Student: The target is a UspA domain-containing protein from an unclassified Micavibrio, possibly just one domain of it: MDEIERAEEKLMIKDGGVYLLVVDQSSEFKNALRTAAAYASSHNAHVALLEVIEEPGFQQWGAVEAQMIQEARKKSEEHLWDAAQLLYDIGCPYPSFYIEAGNSQEALLRVLDDDHDVRALVLAASPSSNPLISYFSGKGLSNLKVPLFIIPE

The starting nanobody, numbered sequentially along its chain, is: QVQLVESGGGLVQAGGSLRLSCAASGFISSVWRMEWYRQAPGKEREGLADIFIRGHGTRYADSVKGRFTISRDNAKNTVYLQMNSLKPEDTAVYYCNVDGFGDGGRNANYWGQGTQVTVSA

Computed backbone of the complex, before any changes:
Amino acid sequence: MDEIERAEEKLMIKDGGVYLLVVDQSSEFKNALRTAAAYASSHNAHVALLEVIEEPGFQQWGAVEAQMIQEARKKSEEHLWDAAQLLYDIGCPYPSFYIEAGNSQEALLRVLDDDHDVRALVLAASPSSNPLISYFSGKGLSNLKVPLFIIPE
Amino acid sequence: QVQLVESGGGLVQAGGSLRLSCAASGFISSVWRMEWYRQAPGKEREGLADIFIRGHGTRYADSVKGRFTISRDNAKNTVYLQMNSLKPEDTAVYYCNVDGFGDGGRNANYWGQGTQVTVSA
């Protein structure tokens, strides 16, 4: 028997497509999550959450590096479970998840290339530290193929 | 990497009750939600109820609200569907389904093979 039977079949994308929200640790994220869910619901769209975990440094320490990656992965899963619980508590459809490792810009572009149902990208406005906002407002503007919503505090 | 085994289906008369079970095994630490679906002959698959494994909350479809109850026993990695006041239109194959994280950090979704419920008039 297949361990993952008909996973693609269950993931039925509604007519409004996917609103992709990038997860961060900011206090603004919860408001961005609620806002993205409201917009997605009004357009019959699905919410997807992307969390990018930082890879270890350039030097590899074998077992230490593997343990650091696994710990970061488990922390990310817990963070995404908390976000899903928040959406549930306000009556929203359940989100889908992406956990990617490495550079956040490259990870986001990879997800956008892989998921052709994305209709909007949602970012929380973290005042001092969101490199994705800087990227898409400048050098990366030509790579932005969907509307970008920046959710202010 | 998660295996699901449904049980508890069978033949029952209208007005009767059945309790379905869905036992999960394998890499269950990444599972966060379990669901029940059904598919009647000639109809589209219908979601019935879901429950968080790691948190709280249940939801029910209007067609079964008040008659069906989803519950869990995390010590046994098992979710139940208590079906009361059964009607002939409840006749279907009932499936359990789980959501979790797969190896690539993407959604993973697993189905059981289903259990037949037949409600006679």
């Amino acid at each position: 028997m297949d361990e993952i039977e008909r996973a693609e079949e269950k993931l039925m994308i509604k007519d409004g497509g996917v609103y992709l929200l990038v997860v961060d640790q900011s206090s603004e994220f919860k408001n961005a999550l609620r806002t993205a869910a409201a917009y997605a619901s009004s357009h019959n769209a699905h919410v997807a959450l992307l969390e990018v975990i930082e890879e270890p440094g350039f030097q590899q320490w074998g077992a230490v590096e593997a343990q650091m990656i696994q710990e970061a992965r488990k922390k990310s899963e817990e963070h995404l479970w908390d976000a899903a619980q928040l959406l549930y508590d306000i009556g929203c459809p359940y989100p889908s998840f992406y956990i990617e490792a490495g550079n956040s810009q490259e990870a986001l572009l990879r997800v956008l290339d892989d998921d052709h149902d994305v209709r909007a990208l949602v970012l929380a406005a973290s005042p001092s530290s969101n490199p994705l906002i800087s990227y898409f407002s400048g050098k990366g503007l030509s790579n932005l193929k969907v509307p970008l919503f920046i959710i202010p505090e | 990497q998660v295996q699901l085994v449904e049980s508890g289906g069978g033949l029952v008369q209208a007005g009767g009750s059945l309790r379905l079970s869905c036992a999960a095994s394998g890499f269950i630490s990444s599972v966060w939600r379990m669901e029940w679906y059904r598919q009647a002959p000639g109809k589209e698959r219908e979601g019935l109820a879901d429950i968080f494994i790691r948190g709280h909350g249940t939801r029910y479809a209007d067609s079964v609200k008040g008659r069906f109850t989803i519950s869990r026993d995390n010590a046994k990695n098992t979710v139940y569907l208590q079906m009361n006041s059964l009607k002939p239109e409840d006749t279907a194959v009932y499936y359990c389904n789980v959501d979790g994280f797969g190896d690539g950090g993407r959604n993973a979704n697993y189905w059981g093979q289903g259990t037949q419920v037949t409600v006679s008039a």

Tutor: All structures and binding effects here are model predictions, not experimental findings.

Student: Are p.Phe101Ile and p.Gly104Thr, together in CDR3, predicted to improve binding?

Tutor: Yes, and this becomes the reference, the design to beat. The smaller Ile101 gives up the target's Trp81, stays against Glu77, Phe97 and Ile99, and adds a backbone hydrogen bond to Arg73. Thr104 only grazes the target. Elsewhere, binder Ser30 gains a hydrogen bond to target Glu77, while binder Arg106 loses its salt bridge to Asp114. Neither change can be credited alone.

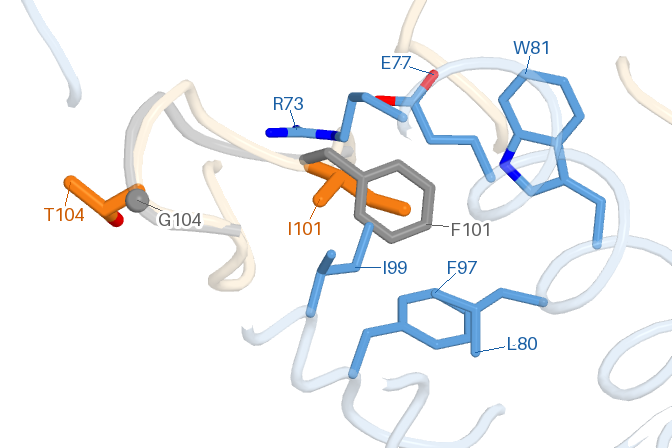
Changes p.Phe101Ile and p.Gly104Thr near Arg73, Glu77, Phe97 and Ile99, with old side chains gray, new ones orange and target residues blue. Each close-up shows one of several predicted models, with close polar atoms joined by dashes; the text goes by what most predictions agree on, which may be fewer bonds.

Student: Claim: adding p.Asp103Tyr and p.Gly105Asp leaves predicted binding about equal. True or false?

Tutor: False; it is far worse, with no reliable binding arrangement. In the reference, these CDR3 residues hydrogen-bond through their backbones to target Arg73 and Ile99, respectively. Larger side chains may disturb the loop shape that allows this.

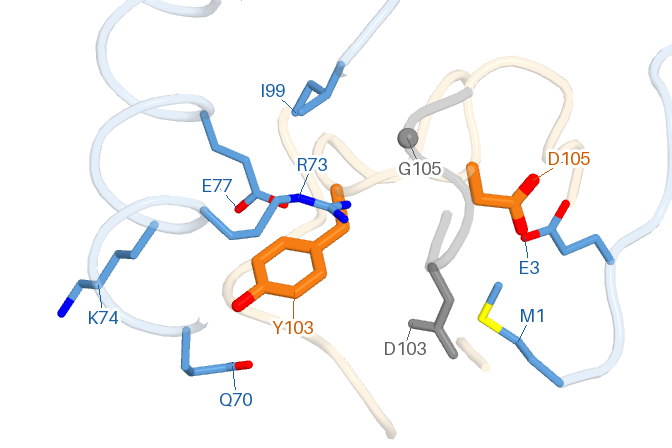
Changes p.Asp103Tyr and p.Gly105Asp on the earlier pose, near target Arg73, Glu77 and Ile99.

Student: What happens to predicted binding with p.Gly102Ala in CDR3?

Tutor: It gets much weaker. The backbone bond to target Arg73 survives, but the nanobody shifts and its Thr58 loses a backbone bond to target Tyr88. The local contacts don't explain so large a drop.

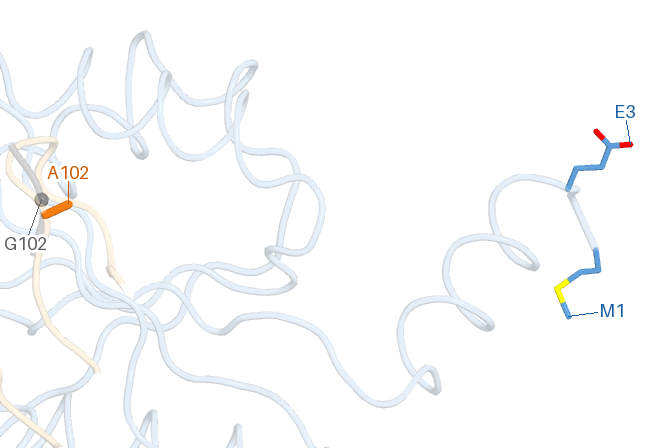
Change p.Gly102Ala, with target Met1 and Glu3.

Student: Do p.Ile51Leu and p.Phe52Leu in CDR2 improve modelled binding?

Tutor: Yes, and both are carried forward. Phe52 lay against target Ala84, Gln85 and Tyr94; Leu52 rests on Tyr88, which Leu51 just brushes. Binder Asp50 and Gly57 gain hydrogen bonds to Tyr88, though His56 loses one to Gln85. The smaller side chain at 52 may let the loop close around that tyrosine.

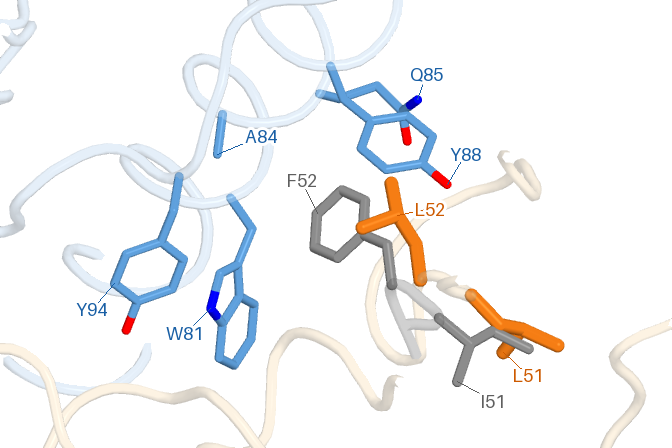
Changes p.Ile51Leu and p.Phe52Leu, near target Ala84, Gln85, Tyr88 and Tyr94.

Student: Claim: the variant with p.Asp99Trp and p.Asn107His is expected to match the reference. True or false?

Tutor: False; it is far worse, and no convincing complex emerges. In CDR3, Asp99 forms a salt bridge with target Lys10, and Asn107 hydrogen-bonds to the backbone of target Pro95 and Phe97. Tryptophan cannot supply the charge, and histidine may not fit against that backbone.

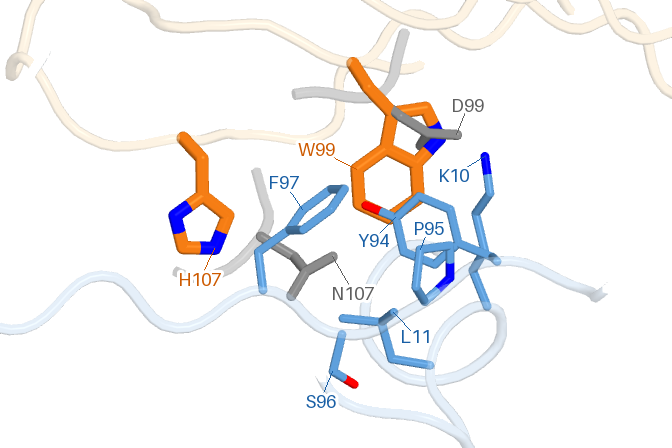
Changes p.Asp99Trp and p.Asn107His on the earlier pose, near target Lys10, Tyr94, Pro95 and Phe97.

Student: What do the predictions make of p.Leu52Thr with p.Asp99Phe?

Tutor: Binding gets much weaker. Thr52 loses the hold on target Tyr88. Phe99 touches target Lys10, Leu11, Trp81 and Tyr94, but forms no salt bridge. The nanobody moves, and its Asp50 loses the hydrogen bond to Tyr88. The added hydrophobic contact apparently cannot cover these losses.

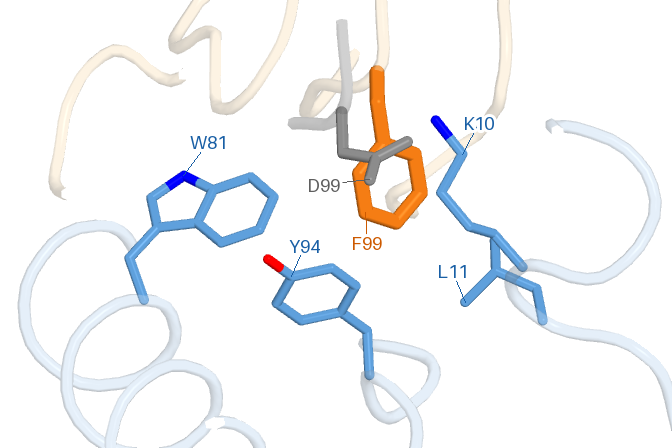
Change p.Asp99Phe, with target Lys10, Leu11, Trp81 and Tyr94.

Student: Does p.Tyr110Pro, at the end of CDR3, improve predicted binding?

Tutor: No, it makes it far worse. Tyr110 only skims target Glu3, and proline makes no lasting contact. Yet the pose moves, breaking hydrogen bonds from binder Asn97 to target Lys10 and from binder Asp103 to target Arg73. Proline's rigid backbone may distort the base of the loop.

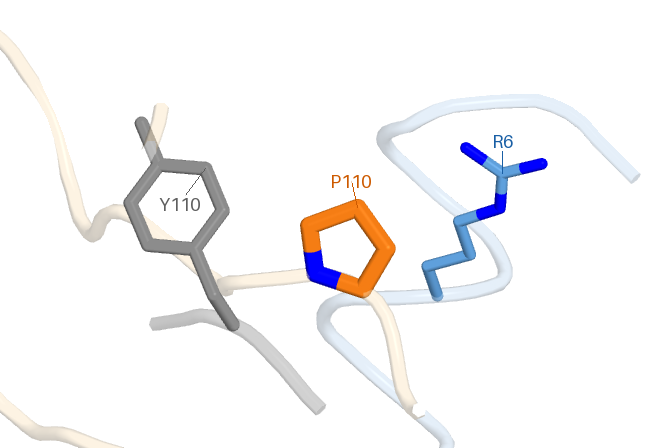
Change p.Tyr110Pro, with the old binder laid onto the new pose, near target Arg6.

Student: Claim: p.Asn97Trp leaves computed binding about the same. True or false?

Tutor: False; it is far worse, with no dependable pose. Asn97, at the start of CDR3, hydrogen-bonds to target Lys10. A bulky indole probably crowds this spot and is a poor hydrogen-bond partner for lysine.

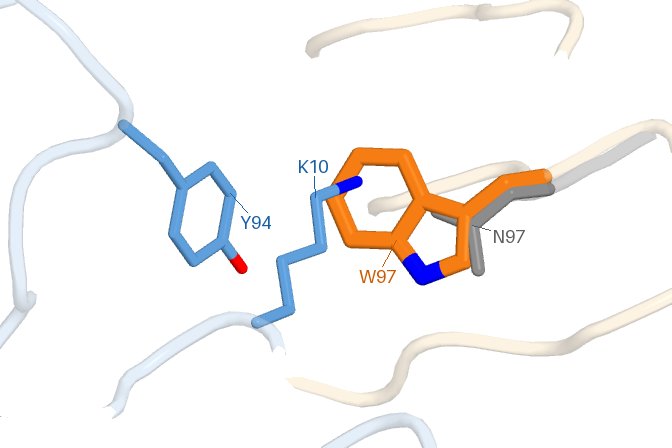
Change p.Asn97Trp on the earlier pose, with target Lys10 and Tyr94.

Student: What is expected if we go with p.Gly100Asn?

Tutor: Much weaker binding, and the nanobody cannot be placed with confidence. Gly100 has only glancing contact with target Tyr94 and Phe97, so contacts explain little. CDR3 may need glycine's backbone freedom here.

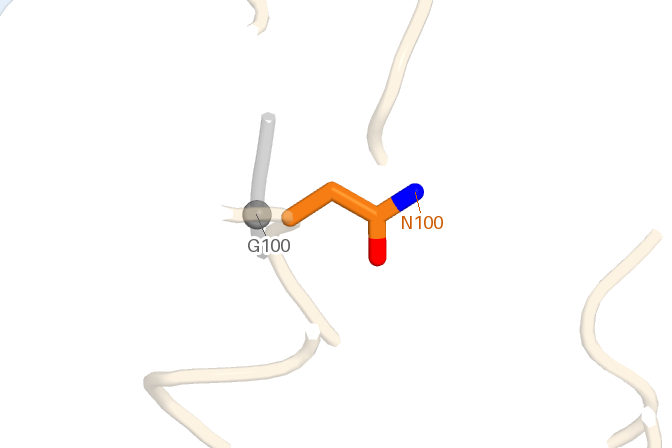
Change p.Gly100Asn on the earlier pose, with no target residue near enough to draw.

Student: Are p.Asp50Tyr and p.Ile101Trp predicted to improve binding?

Tutor: No, they make it far worse, leaving no credible complex. Asp50 hydrogen-bonds to target Tyr88, while Ile101 nestles among target Glu77, Leu80, Phe97 and Ile99. Either large ring might overfill its site, but the pair hides which matters.

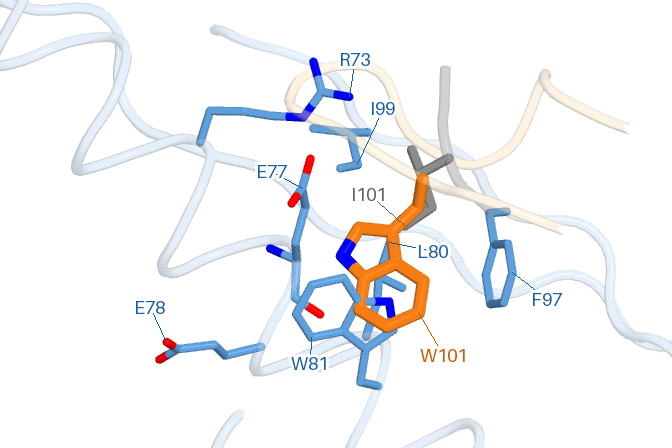
Change p.Ile101Trp on the earlier pose, near target Glu77, Leu80, Trp81, Phe97 and Ile99.

Student: Claim: the CDR3 variant p.Asn109His and the reference bind about equally in the predictions. True or false?

Tutor: False; the variant binds better and becomes the reference. Asn109 touches target Ala7, whereas His109 has no stable contact. As the nanobody repositions, its Trp32 gains target Glu77 and Leu80 while leaving Ala84, and its Leu52 reaches Tyr94. Binder Ser30 loses its bond to Glu77, but binder Arg33 escapes the like charge of target Lys10. The benefit therefore seems indirect.

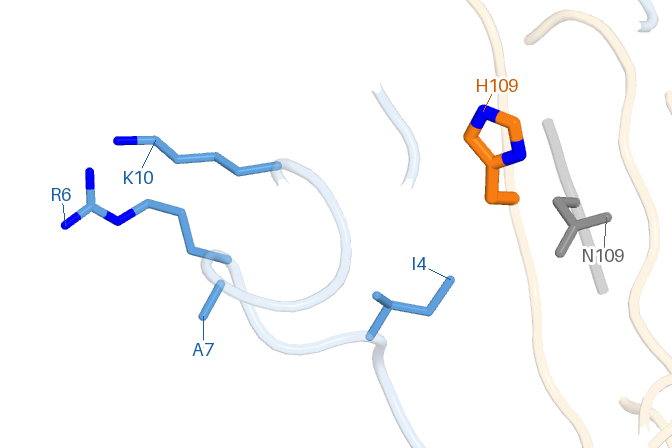
Change p.Asn109His, with target Ile4, Arg6, Ala7 and Lys10.

Student: What happens to modelled binding with p.Leu51Ile and p.Gly102Ala?

Tutor: It is roughly unchanged, so the reference stays. Either residue at 51 only brushes target Tyr88, and Ala102 keeps the backbone bond to target Arg73, though binder Thr58 loses its bond to Tyr88. This hints that Leu52 mattered more than Leu51 in the earlier CDR2 gain.

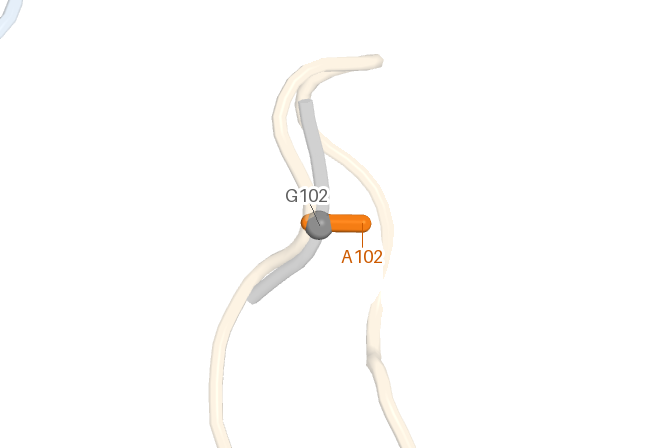
Change p.Gly102Ala in the paired variant, with no target residue near enough to draw.

Student: Does p.Gly102Ala alone improve predicted binding on this reference?

Tutor: No, it is roughly neutral and is not kept. The backbone bond to target Arg73 persists. The same change was very costly at an earlier step, so its effect apparently depends on the rest of the design.

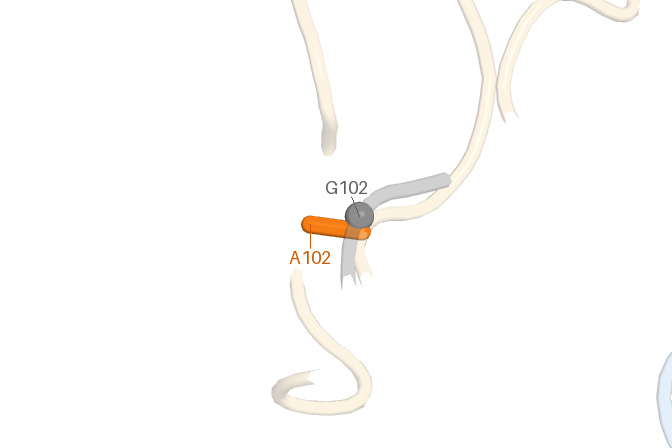
Change p.Gly102Ala alone, with no target residue near enough to draw.

Student: Claim: p.Ile101Val with p.Asp103Gln leaves expected binding about equal. True or false?

Tutor: False; it is far worse, without a trustworthy pose. Valine may be too short to match Ile101's contact with target Glu77 and Ile99. Glutamine removes a negative charge near target Arg73, although Asp103's bond there uses its backbone. Either could be responsible.

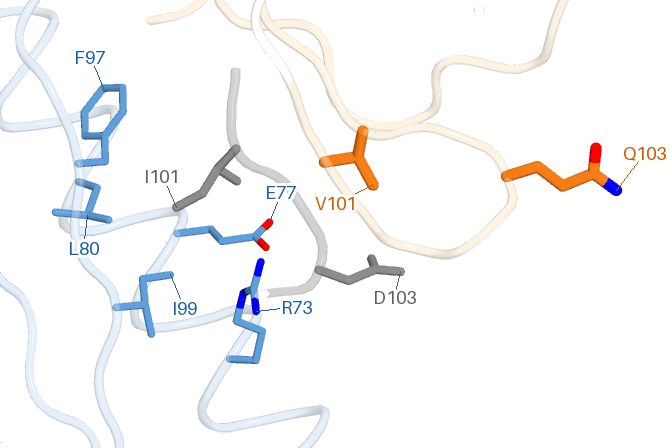
Changes p.Ile101Val and p.Asp103Gln on the earlier pose, near target Arg73, Glu77 and Ile99.

Student: What happens in the predictions with p.Arg54Leu in CDR2?

Tutor: Binding gets much weaker, and no clear pose remains. Arg54 lies against target Trp81. Arginine's long, flat-tipped cation suits an aromatic face, and a short hydrophobic side chain probably cannot stand in.

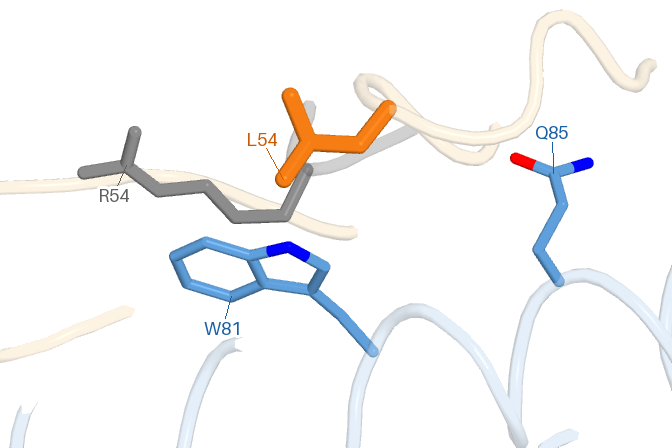
Change p.Arg54Leu on the earlier pose, with target Trp81 and Gln85.

Student: Does p.Gly55Ala, next door, improve computed binding?

Tutor: No, it makes it far worse, again with no reliable placement. Gly55 hardly meets target Gln85, so lost contact is an unlikely cause. The CDR2 turn may need a shape that glycine adopts most easily.

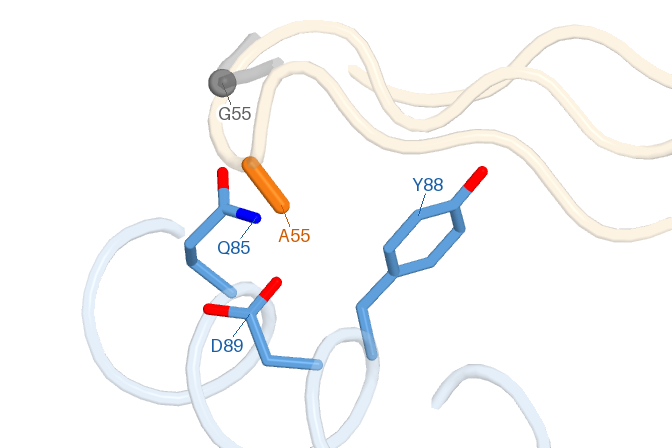
Change p.Gly55Ala on the earlier pose, with target Gln85, Tyr88 and Asp89.

Student: Claim: the variant with p.Leu52Gly and p.Arg54Ile is predicted to match the reference. True or false?

Tutor: False; it is far worse, with no convincing complex. Glycine removes the side chain resting on target Tyr88 and Tyr94, and isoleucine replaces the arginine on target Trp81. This fits the earlier losses involving 52 and 54, without separating them.

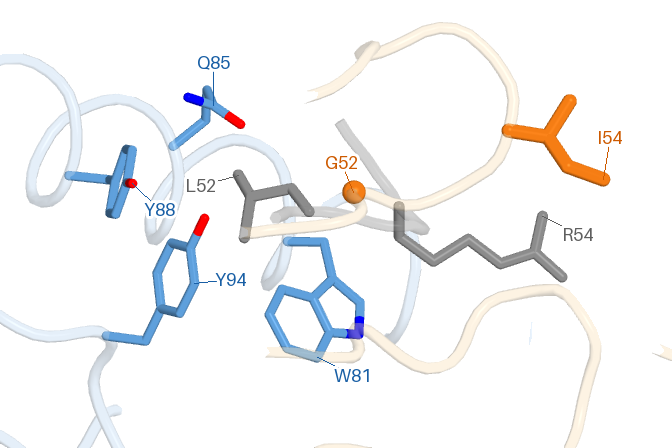
Changes p.Leu52Gly and p.Arg54Ile, with target Trp81, Gln85, Tyr88 and Tyr94.

Student: Which design comes out best overall?

Tutor: The one carrying p.Ile51Leu, p.Phe52Leu, p.Phe101Ile, p.Gly104Thr and p.Asn109His. It has a confidently modelled interface and is predicted to bind far better than the start: QVQLVESGGGLVQAGGSLRLSCAASGFISSVWRMEWYRQAPGKEREGLADLLIRGHGTRYADSVKGRFTISRDNAKNTVYLQMNSLKPEDTAVYYCNVDGIGDTGRNAHYWGQGTQVTVSA

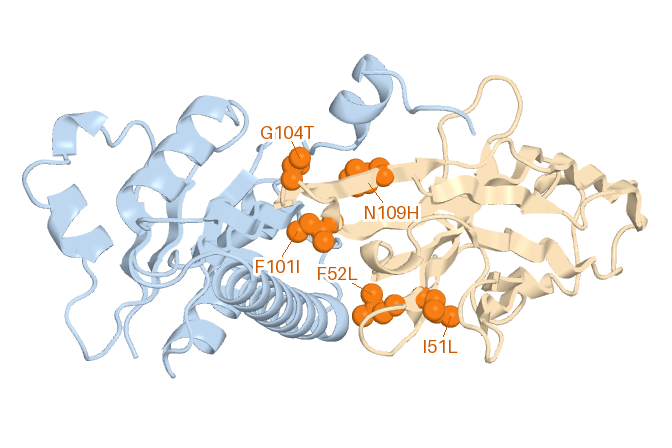
The whole final complex, with the target pale blue, the binder pale orange and the changed side chains as orange spheres.

Student: So what does this target want from a binder?

Tutor: The predictions favor a CDR2 wrapped around target Tyr88, with Asp50 hydrogen-bonding to it, a medium hydrophobic Leu52 against it and Tyr94, and backbone bonds from binder residues 57 to 59. Target Trp81 is covered by the binder's aromatic Trp32 and cationic Arg54.

In CDR3, they favor the aliphatic Ile101 against target Glu77 and Ile99, and backbone bonds from 102 and 103 to target Arg73 and from Gly105 to target Ile99. Binder Arg106 pairs with target Glu100, and the small polar Asn107 bonds to the backbone of target Phe97. His109 seems to help without a steady contact of its own.

They favor keeping binder positions 97 and 99 small and polar, even though their bonds to target Lys10 are absent from the final model. They disfavor replacing Gly55, Gly100 or Arg54, and placing proline at 110. Variants that shrink 52 below leucine, or put large rings at 50, 99 or 103, also fare badly, though those changes always come paired with another.